Working through swaps in a nanobody against an AsnC/Lrp ligand binding domain protein

The target is a transcription regulator AsnC/Lrp ligand binding domain-containing protein from the FCB group, possibly just one domain of it.

Target sequence: MTRLIENGTLKIIGLTDPAKLGFDTPAFVGVSVQGMDIEVVADTVSQFEEVNYLIMVSGEFDLILEVLCRDRDHLANFLNQKLRKVEGIAVTQTFIILQTYKMAFGMLPEVDLEK

Starting nanobody, numbered sequentially along the chain: QVQLQESGGGLVQPGGSLRLSCAASGSVDDIYSMGWYRQPPGKQREWVATITSRGRTFYADSVKGRFAISRDNAKNTVYLQMNDLKPEDTAVYYCNAESEGGSSWGQGTQVTVSS

Folding the sequences together gives this model.
């Protein structure tokens, strides 16, 4: 165990249920970037307190982020006063999370890597 | 709020050099990145370069290899060293900061490259 942590193979984290901690409005947001390097926008967006997950994807969006907000008003303020004001963001689309069926961060699927 | 003040613009001959400065004041601890945009005559404003809070630098393709962005954290000041200037670099140059409070912009400084 200790050697796996020291070489970076294993990272021990605590996972919480956001709803039990008062974050009642989780959402995913798709973002399209124009006129600048996507990594610049990603660096800025990653620093928002509300953003707990941020990835670059293929498809119609360049970035997808998960935001955790206390309520609907907090989400609306984040979208309109923070996210959409970031330079380089052309389009956003918000997907309110209605139900989470599985959350397996860092857990590996049971698959045979020798195949 | 973050306030930005540009300086260092002027008239320069093709092939010459100029260094722009942008001093930040106010809520400077909340800044995620600073950068430069420019607006050529009769055209829309375009991104030029960005330096992030971690010191990563990014450049538009049109200025790579000729411009260098840098930062002096003690002075909360960002510099744009512009070398091998061309007539197409003629523009009003705007400093930008992205922060927790949103985007902030300077007043602009004129750079004119002509023989």
């Amino acid at each position: 165990m200790t050697r796996l942590i020291e070489n970076g193979t294993l990272k021990i984290i605590g996972l919480t249920d956001p709803a039990k901690l008062g974050f009642d409005t989780p959402a995913f947001v798709g973002v399209s970037v124009q006129g600048m390097d996507i990594e610049v926008v990603a660096d800025t967006v990653s620093q928002f307190e509300e953003v707990n997950y941020l990835i670059m994807v293929s498809g119609e969006f360049d970035l997808i982020l998960e935001v955790l907000c206390r309520d609907r008003d907090h989400l609306a303020n984040f979208l309109n006063q923070k996210l959409r004001k970031v330079e380089g963001i052309a389009v956003t689309q918000t997907f309110i999370i209605l139900q989470t069926y599985k959350m397996a961060f860092g857990m590996l699927p049971e698959v045979d890597l020798e195949k | 709020q973050v306030q930005l003040q540009e300086s260092g613009g002027g008239l320069v001959q093709p092939g010459g050099s100029l260094r722009l400065s942008c001093a930040a004041s106010g809520s400077v601890d909340d800044i995620y990145s600073m950068g430069w945009y420019r607006q050529p005559p009769g055209k829309q404003r375009e991104w030029v370069a960005t330096i992030t809070s971690r010191g990563r630098t990014f450049y538009a393709d049109s200025v790579k290899g000729r411009f260098a962005i840098s930062r002096d954290n003690a002075k909360n000041t960002v510099y744009l060293q512009m070398n091998d200037l061309k007539p197409e670099d003629t523009a009003v140059y705007y400093c930008n900061a992205e922060s927790e409070g949103g985007s902030s912009w300077g007043q602009g400084t004129q750079v004119t490259v002509s023989s």

All structures here are predictions, and every binding outcome is computed from them rather than measured.

The first step is Y32L in the binder's CDR1, where the tyrosine rests against the target's Q47 and F48. After Y32L, the predicted affinity is much lower. The variant has no reliable docked position, so there are no new contacts to read. Perhaps the starting interface cannot spare the ring's surface.

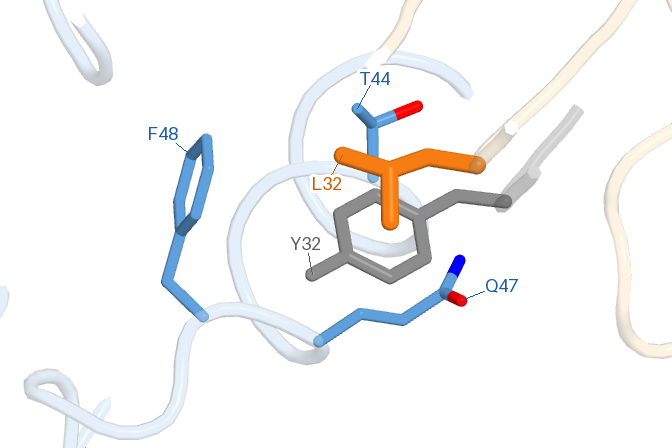
Y32L near target T44, Q47 and F48, with the old side chain gray, the new one orange and target residues blue. The close-ups each come from a single predicted structure, whose polar contacts are dashed; the description keeps to bonds found in a majority of the models.

Y32F changes the same tyrosine over target Q47 and F48, removing only its hydroxyl. Against the baseline, still the starting design, modelled binding is far weaker. Again the complex is uncertain. Keeping the ring is not enough, and the contacts don't explain why.

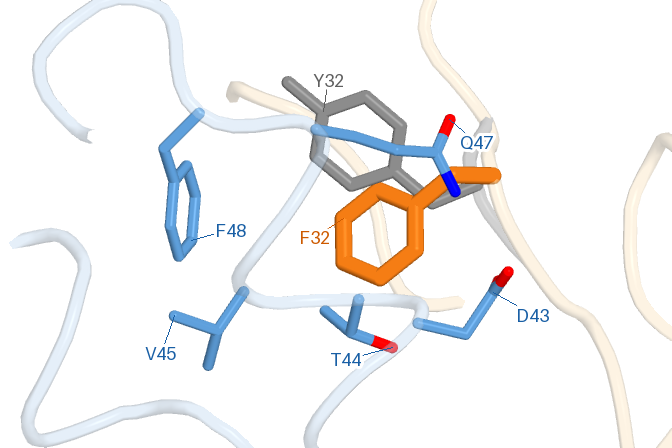
Y32F, overlaid on the earlier pose, near target T44, Q47 and F48.

E100F replaces a CDR3 glutamate that forms a salt bridge with target K82 but also sits near the acidic E49 and E50. This swap yields a much looser predicted binder. No convincing complex emerges, plausibly because a purely hydrophobic ring offers nothing to those charged neighbors.

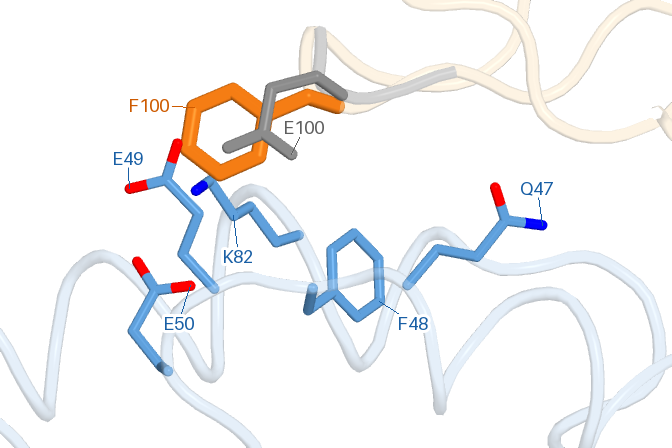
E100F, overlaid on the earlier pose, near target E49, E50 and K82.

Next come T50N and S103E together. In CDR2, T50 touches target V40, while S103 in CDR3 hydrogen-bonds to the backbone of target K85. The variant is predicted to bind far less avidly than the baseline. Its placement is unresolved. Extra negative charge near target E87 could hurt, as could a more polar group against valine, but the two effects can't be separated.

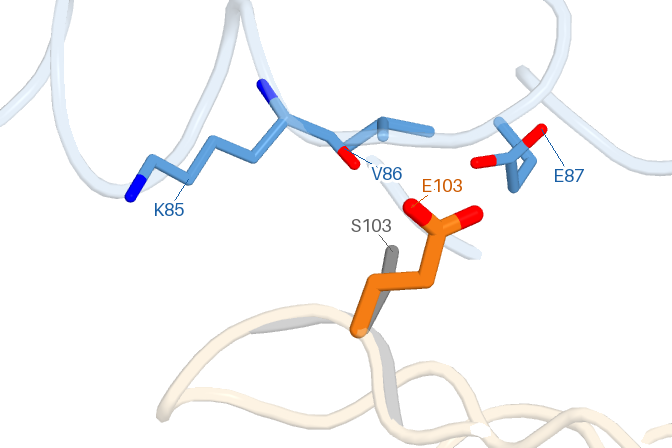
S103E, overlaid on the earlier pose, near target K85, V86 and E87.

F58S with E100W alters the CDR2 ring lying on target E39 and V40, plus the glutamate paired with target K82. What this produces in the model is much weaker binding, with no dependable pose. Serine probably gives up packing while tryptophan adds bulk to a polar spot, and either could be responsible.

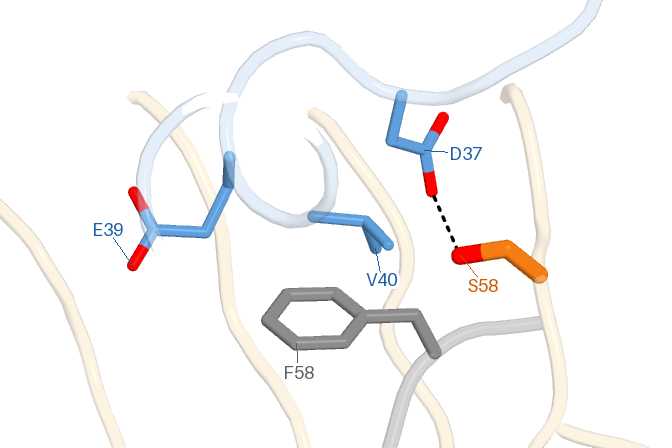
F58S near target D37, E39 and V40.

E98K reverses the charge of a CDR3 glutamate that presses against the target's own E87. After this swap, the computed affinity is much lower. One might expect a new salt bridge, but the model finds no trustworthy arrangement. Perhaps this position doesn't suit a charge of either sign.

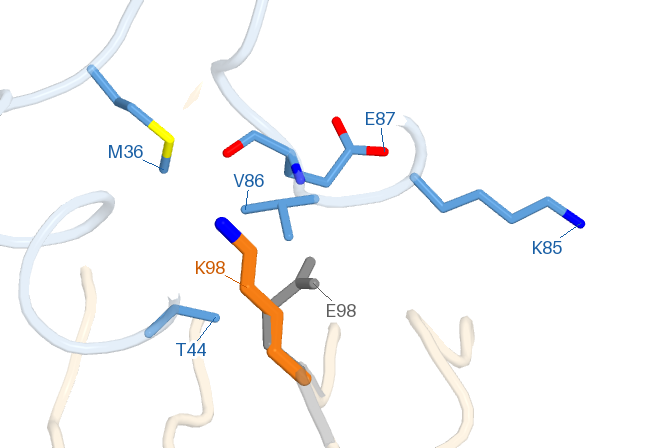
E98K, overlaid on the earlier pose, near target T44, V86 and E87.

E98I puts a branched hydrocarbon in place of that same glutamate beside target E87. Compared with the baseline, predicted binding is stronger, and E98I is carried forward. The isoleucine nestles against target T44, F48 and V86, so the likely benefit is covering a hydrophobic patch while removing repulsion. Elsewhere, binder S33 gains a hydrogen bond to target T44, and binder R45 and R54 form salt bridges with target E87 and D43 respectively. Binder S103 loses its bond to the target's K85 backbone.

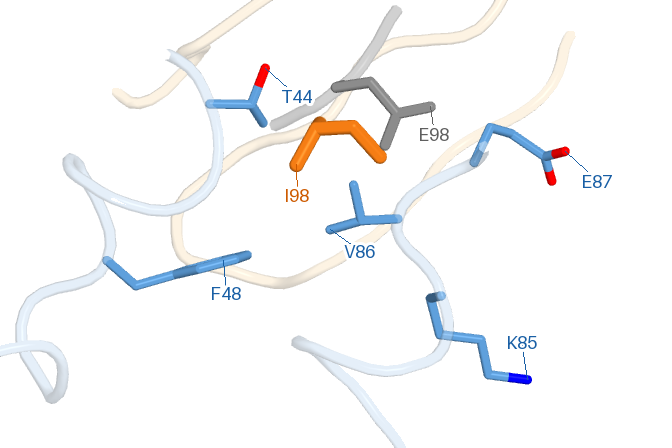
E98I near target T44, F48, V86 and E87.

N96R changes a CDR3 asparagine that has no consistent contact with the target. Applied to the new baseline, it yields a far looser predicted binder, which the model can't place with confidence. The contacts offer no explanation, though a long, charged side chain might crowd the base of the loop.

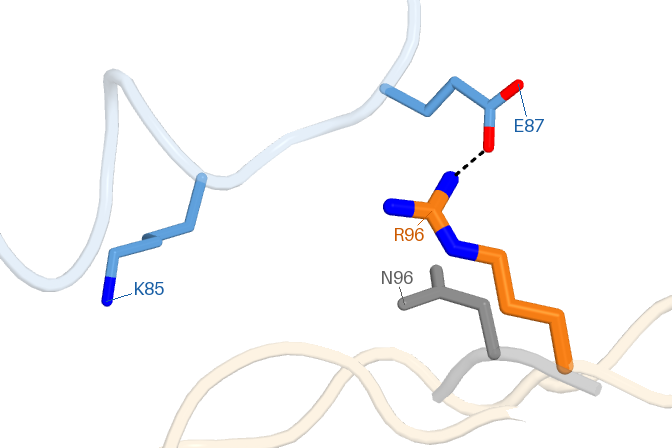
N96R near target K85 and E87.

Y32I returns to the CDR1 tyrosine, which now hydrogen-bonds with target Q47 through both its backbone and its side chain, besides touching Q47 and F48. This variant is predicted to bind less avidly than the baseline. Isoleucine contacts target T44, Q47 and F48 but makes neither hydrogen bond. The binder also loses R45's salt bridge to target E87 and E100's backbone bond to target K82. Branching close to the backbone may shift how the loop sits.

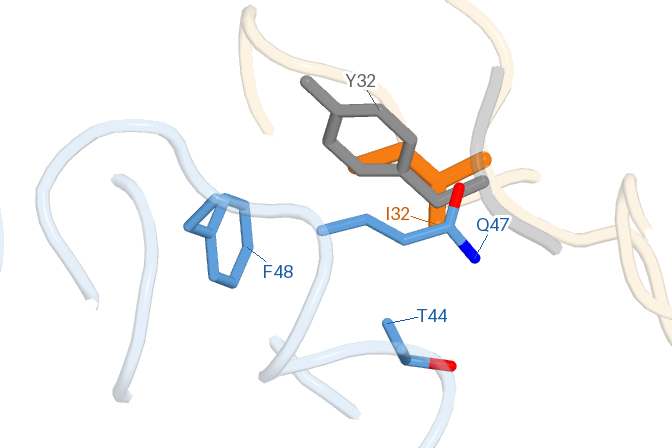
Y32I near target T44, Q47 and F48.

S33D and S53Y replace two small hydrogen-bonding residues: S33 in CDR1 meets target T44, and S53 in CDR2 meets target Q47. The pair produces much weaker predicted binding and no settled complex. Both serines face a target helix, where there may be little room for charge or bulk, though neither swap is tested alone.

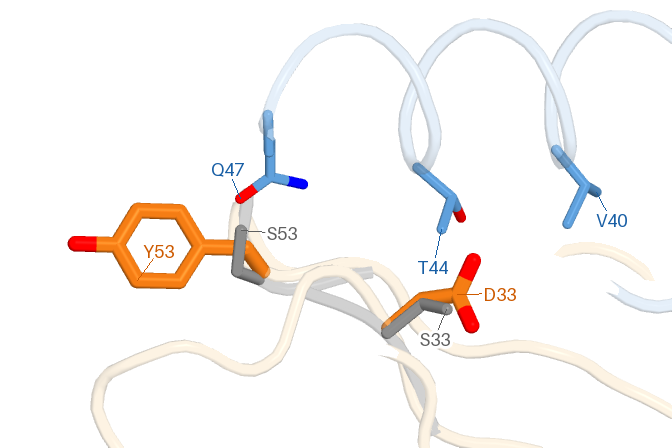
S33D and S53Y, overlaid on the earlier pose, near target V40, T44 and Q47.

Y32I is then paired with S103W, changing the tyrosine on target Q47 and F48 and the serine now resting on target K85. After both swaps, the predicted affinity is much lower, and the docking becomes uncertain. Y32I alone costs less, which suggests that tryptophan at 103 adds a penalty, perhaps through crowding.

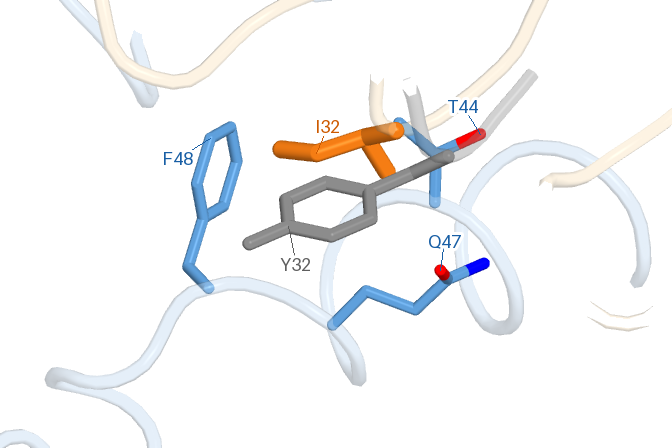
Y32I near target T44, Q47 and F48.

S33K with F58Y changes the serine bonded to target T44 and the ring now spanning target D37, E39 and V40. Versus the baseline, computed binding is far weaker, with no credible pose. Lysine is a big replacement for a closely packed serine, but this step alone can't assign the blame.

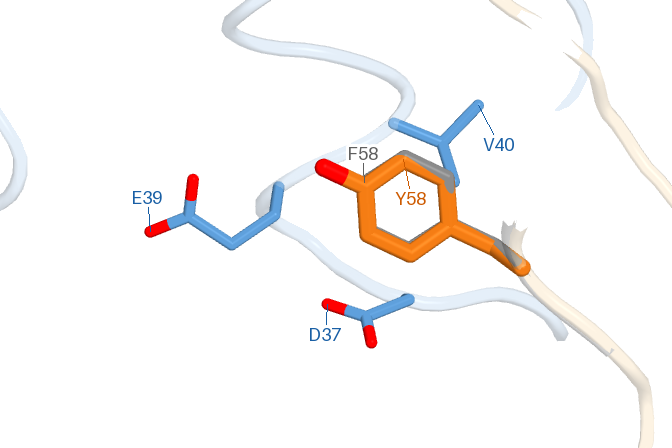
F58Y, overlaid on the earlier pose, near target D37, E39 and V40.

The next swaps are E100D and S103Y. Besides its salt bridge, E100 now bonds to the backbone of target E49 and uses its own backbone to bond to target K82, while S103 leans on target K85. The combination yields a much looser predicted binder with no clear placement. Aspartate may be too short for that network while keeping the repulsion, and tyrosine may be too bulky.

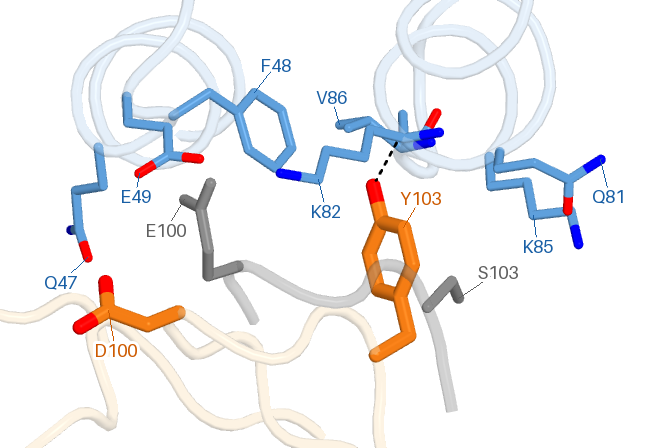
E100D and S103Y near target E49, K82 and K85.

Y32L with E100Q changes the tyrosine on target Q47 and F48 and the glutamate between target E49, E50 and K82. This variant is predicted to bind more avidly than the baseline, and both swaps are kept. L32 preserves the packing and its backbone bond to target Q47. Q100 bonds to the backbones of target Q47 and E49, touches F48 and E49, and retains its backbone bond to K82. The salt bridges from binder positions 100 and 45 disappear.

A neutral amide plausibly keeps glutamate's reach without its repulsion, but neither swap is isolated here. Since Y32L alone does badly on the starting design, its effect seems to depend on the surrounding sequence.

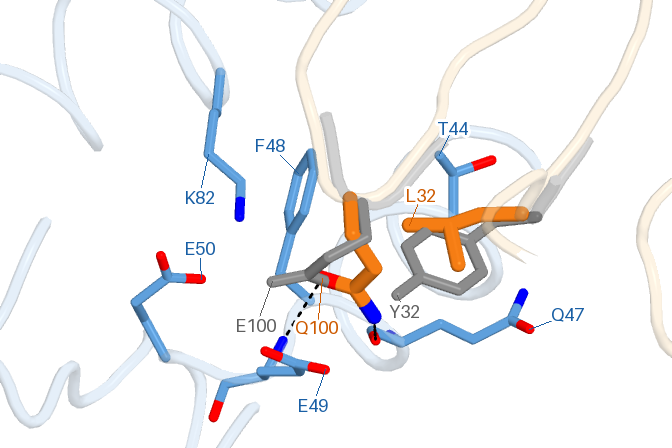
E100Q and Y32L near target Q47, F48, E49 and K82.

F58Y, on its own this time, adds a hydroxyl to the ring lying on target E39 and V40. What it produces is tighter predicted binding, so it joins the baseline. Y58 keeps those contacts and reaches target D43 with a hydrogen bond, a likely source of the gain. Binder R45 regains its salt bridge with target E87, while binder R56 loses its bridge with target E39. This points to S33K as the earlier pair's problem, although the background has changed.

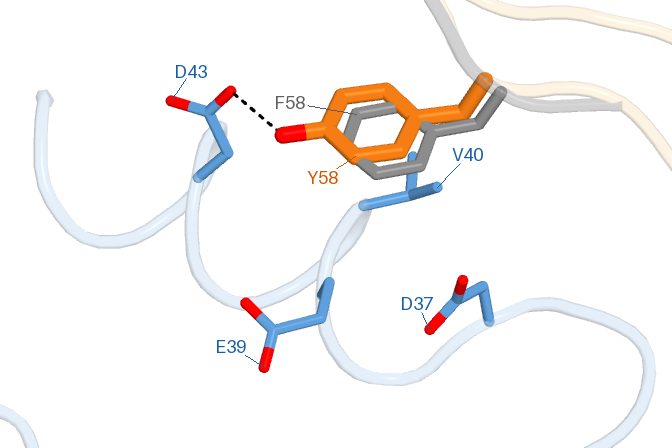
F58Y near target E39, V40 and D43.

G101R replaces a CDR3 glycine that only grazes target Q81 and K82. After G101R, the predicted affinity is about the same, and the baseline stays. Binder Q100 picks up a hydrogen bond to target K82, but the arginine remains just as peripheral, probably facing solvent.

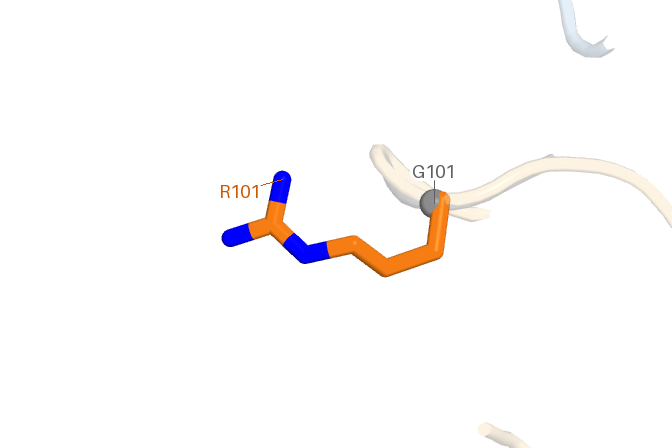
G101R, with no target residue close enough to draw.

T57L with G101R combines a CDR2 threonine that has no regular target contact with that same glycine near target Q81 and K82. Against the baseline, modelled binding is roughly equivalent, and neither is kept. Neither new side chain engages the target any further, which likely explains the indifference.

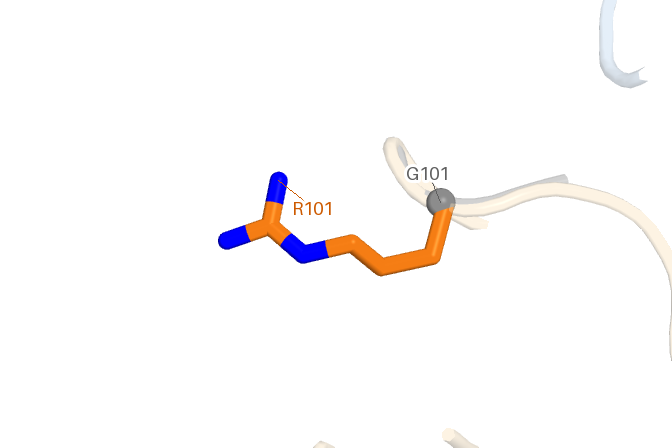
G101R in the double variant, with no target residue near enough to show.

T52H and I98L alter the CDR2 threonine bonded to target D43 and the isoleucine on target T44, F48 and V86. Together they yield a far looser predicted binder. H52 touches D43 without the hydrogen bond, and L98 no longer reaches V86. Binder S33 loses hold of target T44, and binder Q100 comes off target F48 while gaining a bond to K82. Altered shape at either position could be unseating the central contacts.

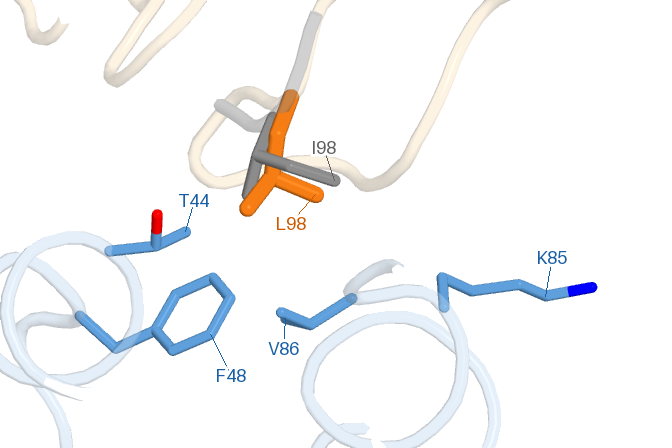
I98L near target T44, F48 and V86.

T57L with Y58N changes the noncontacting threonine and the tyrosine that covers target E39 and V40 and bonds to D43. This variant is expected to bind more avidly than the baseline, and both swaps are kept. L57 just brushes target V40, while N58 lies against target M36. Binder T50 also meets M36, framework Y37 hydrogen-bonds to target E87, and framework W47 packs against it. Lost are binder L32's backbone bond to target Q47, S33's bond to target T44 and R45's salt bridge.

The binder seems to settle differently, with the smaller residue at 58 perhaps making room for target M36. T57L is neutral alongside G101R, which hints that Y58N matters more, but Y58N is never tried alone.

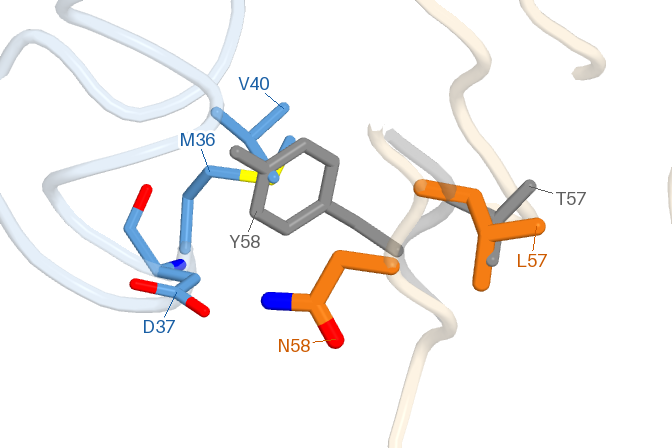
Y58N and T57L near target M36, D37 and V40, with the old binder overlaid on the new pose.

That design is the best overall, carrying Y32L, T57L, F58N, E98I and E100Q relative to the start. Its predicted binding is far stronger, and its interface is modelled with confidence.

Final sequence: QVQLQESGGGLVQPGGSLRLSCAASGSVDDILSMGWYRQPPGKQREWVATITSRGRLNYADSVKGRFAISRDNAKNTVYLQMNDLKPEDTAVYYCNAISQGGSSWGQGTQVTVSS

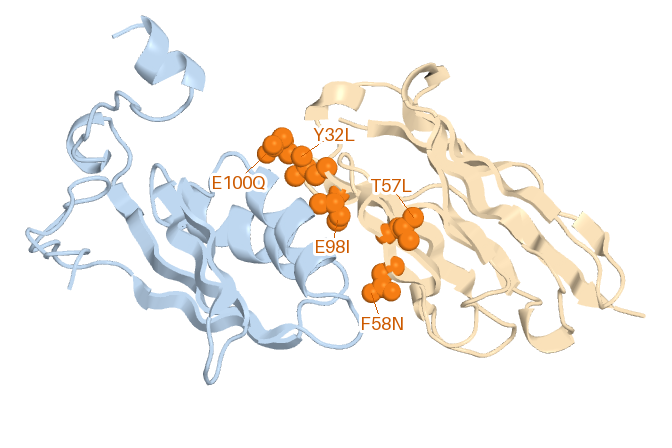
The final complex, with the target pale blue, the binder pale orange and side chains that differ from the start as orange spheres.

For this target, the predictions favor isoleucine at binder position 98 against target F48 and V86, and a neutral amide at 100 that reaches the backbones of target Q47 and E49. Leucine at 32 covers target Q47 and F48 in that setting. Along the target helix, they favor keeping the binder's small S33, T52 and S53 against T44, D43 and Q47 respectively, with binder R54 pairing with D43. Position 58 can use tyrosine to reach target D43 or, better still alongside L57, asparagine against target M36. Framework Y37 and W47 hold target E87.

The predictions argue against charge at binder position 98, arginine at 96, isoleucine at 32 and aromatic rings at 100. Larger or charged residues at 33, 52, 53 and 103 also look risky, though that evidence comes only from paired swaps. Arginine at 101 adds no predicted benefit.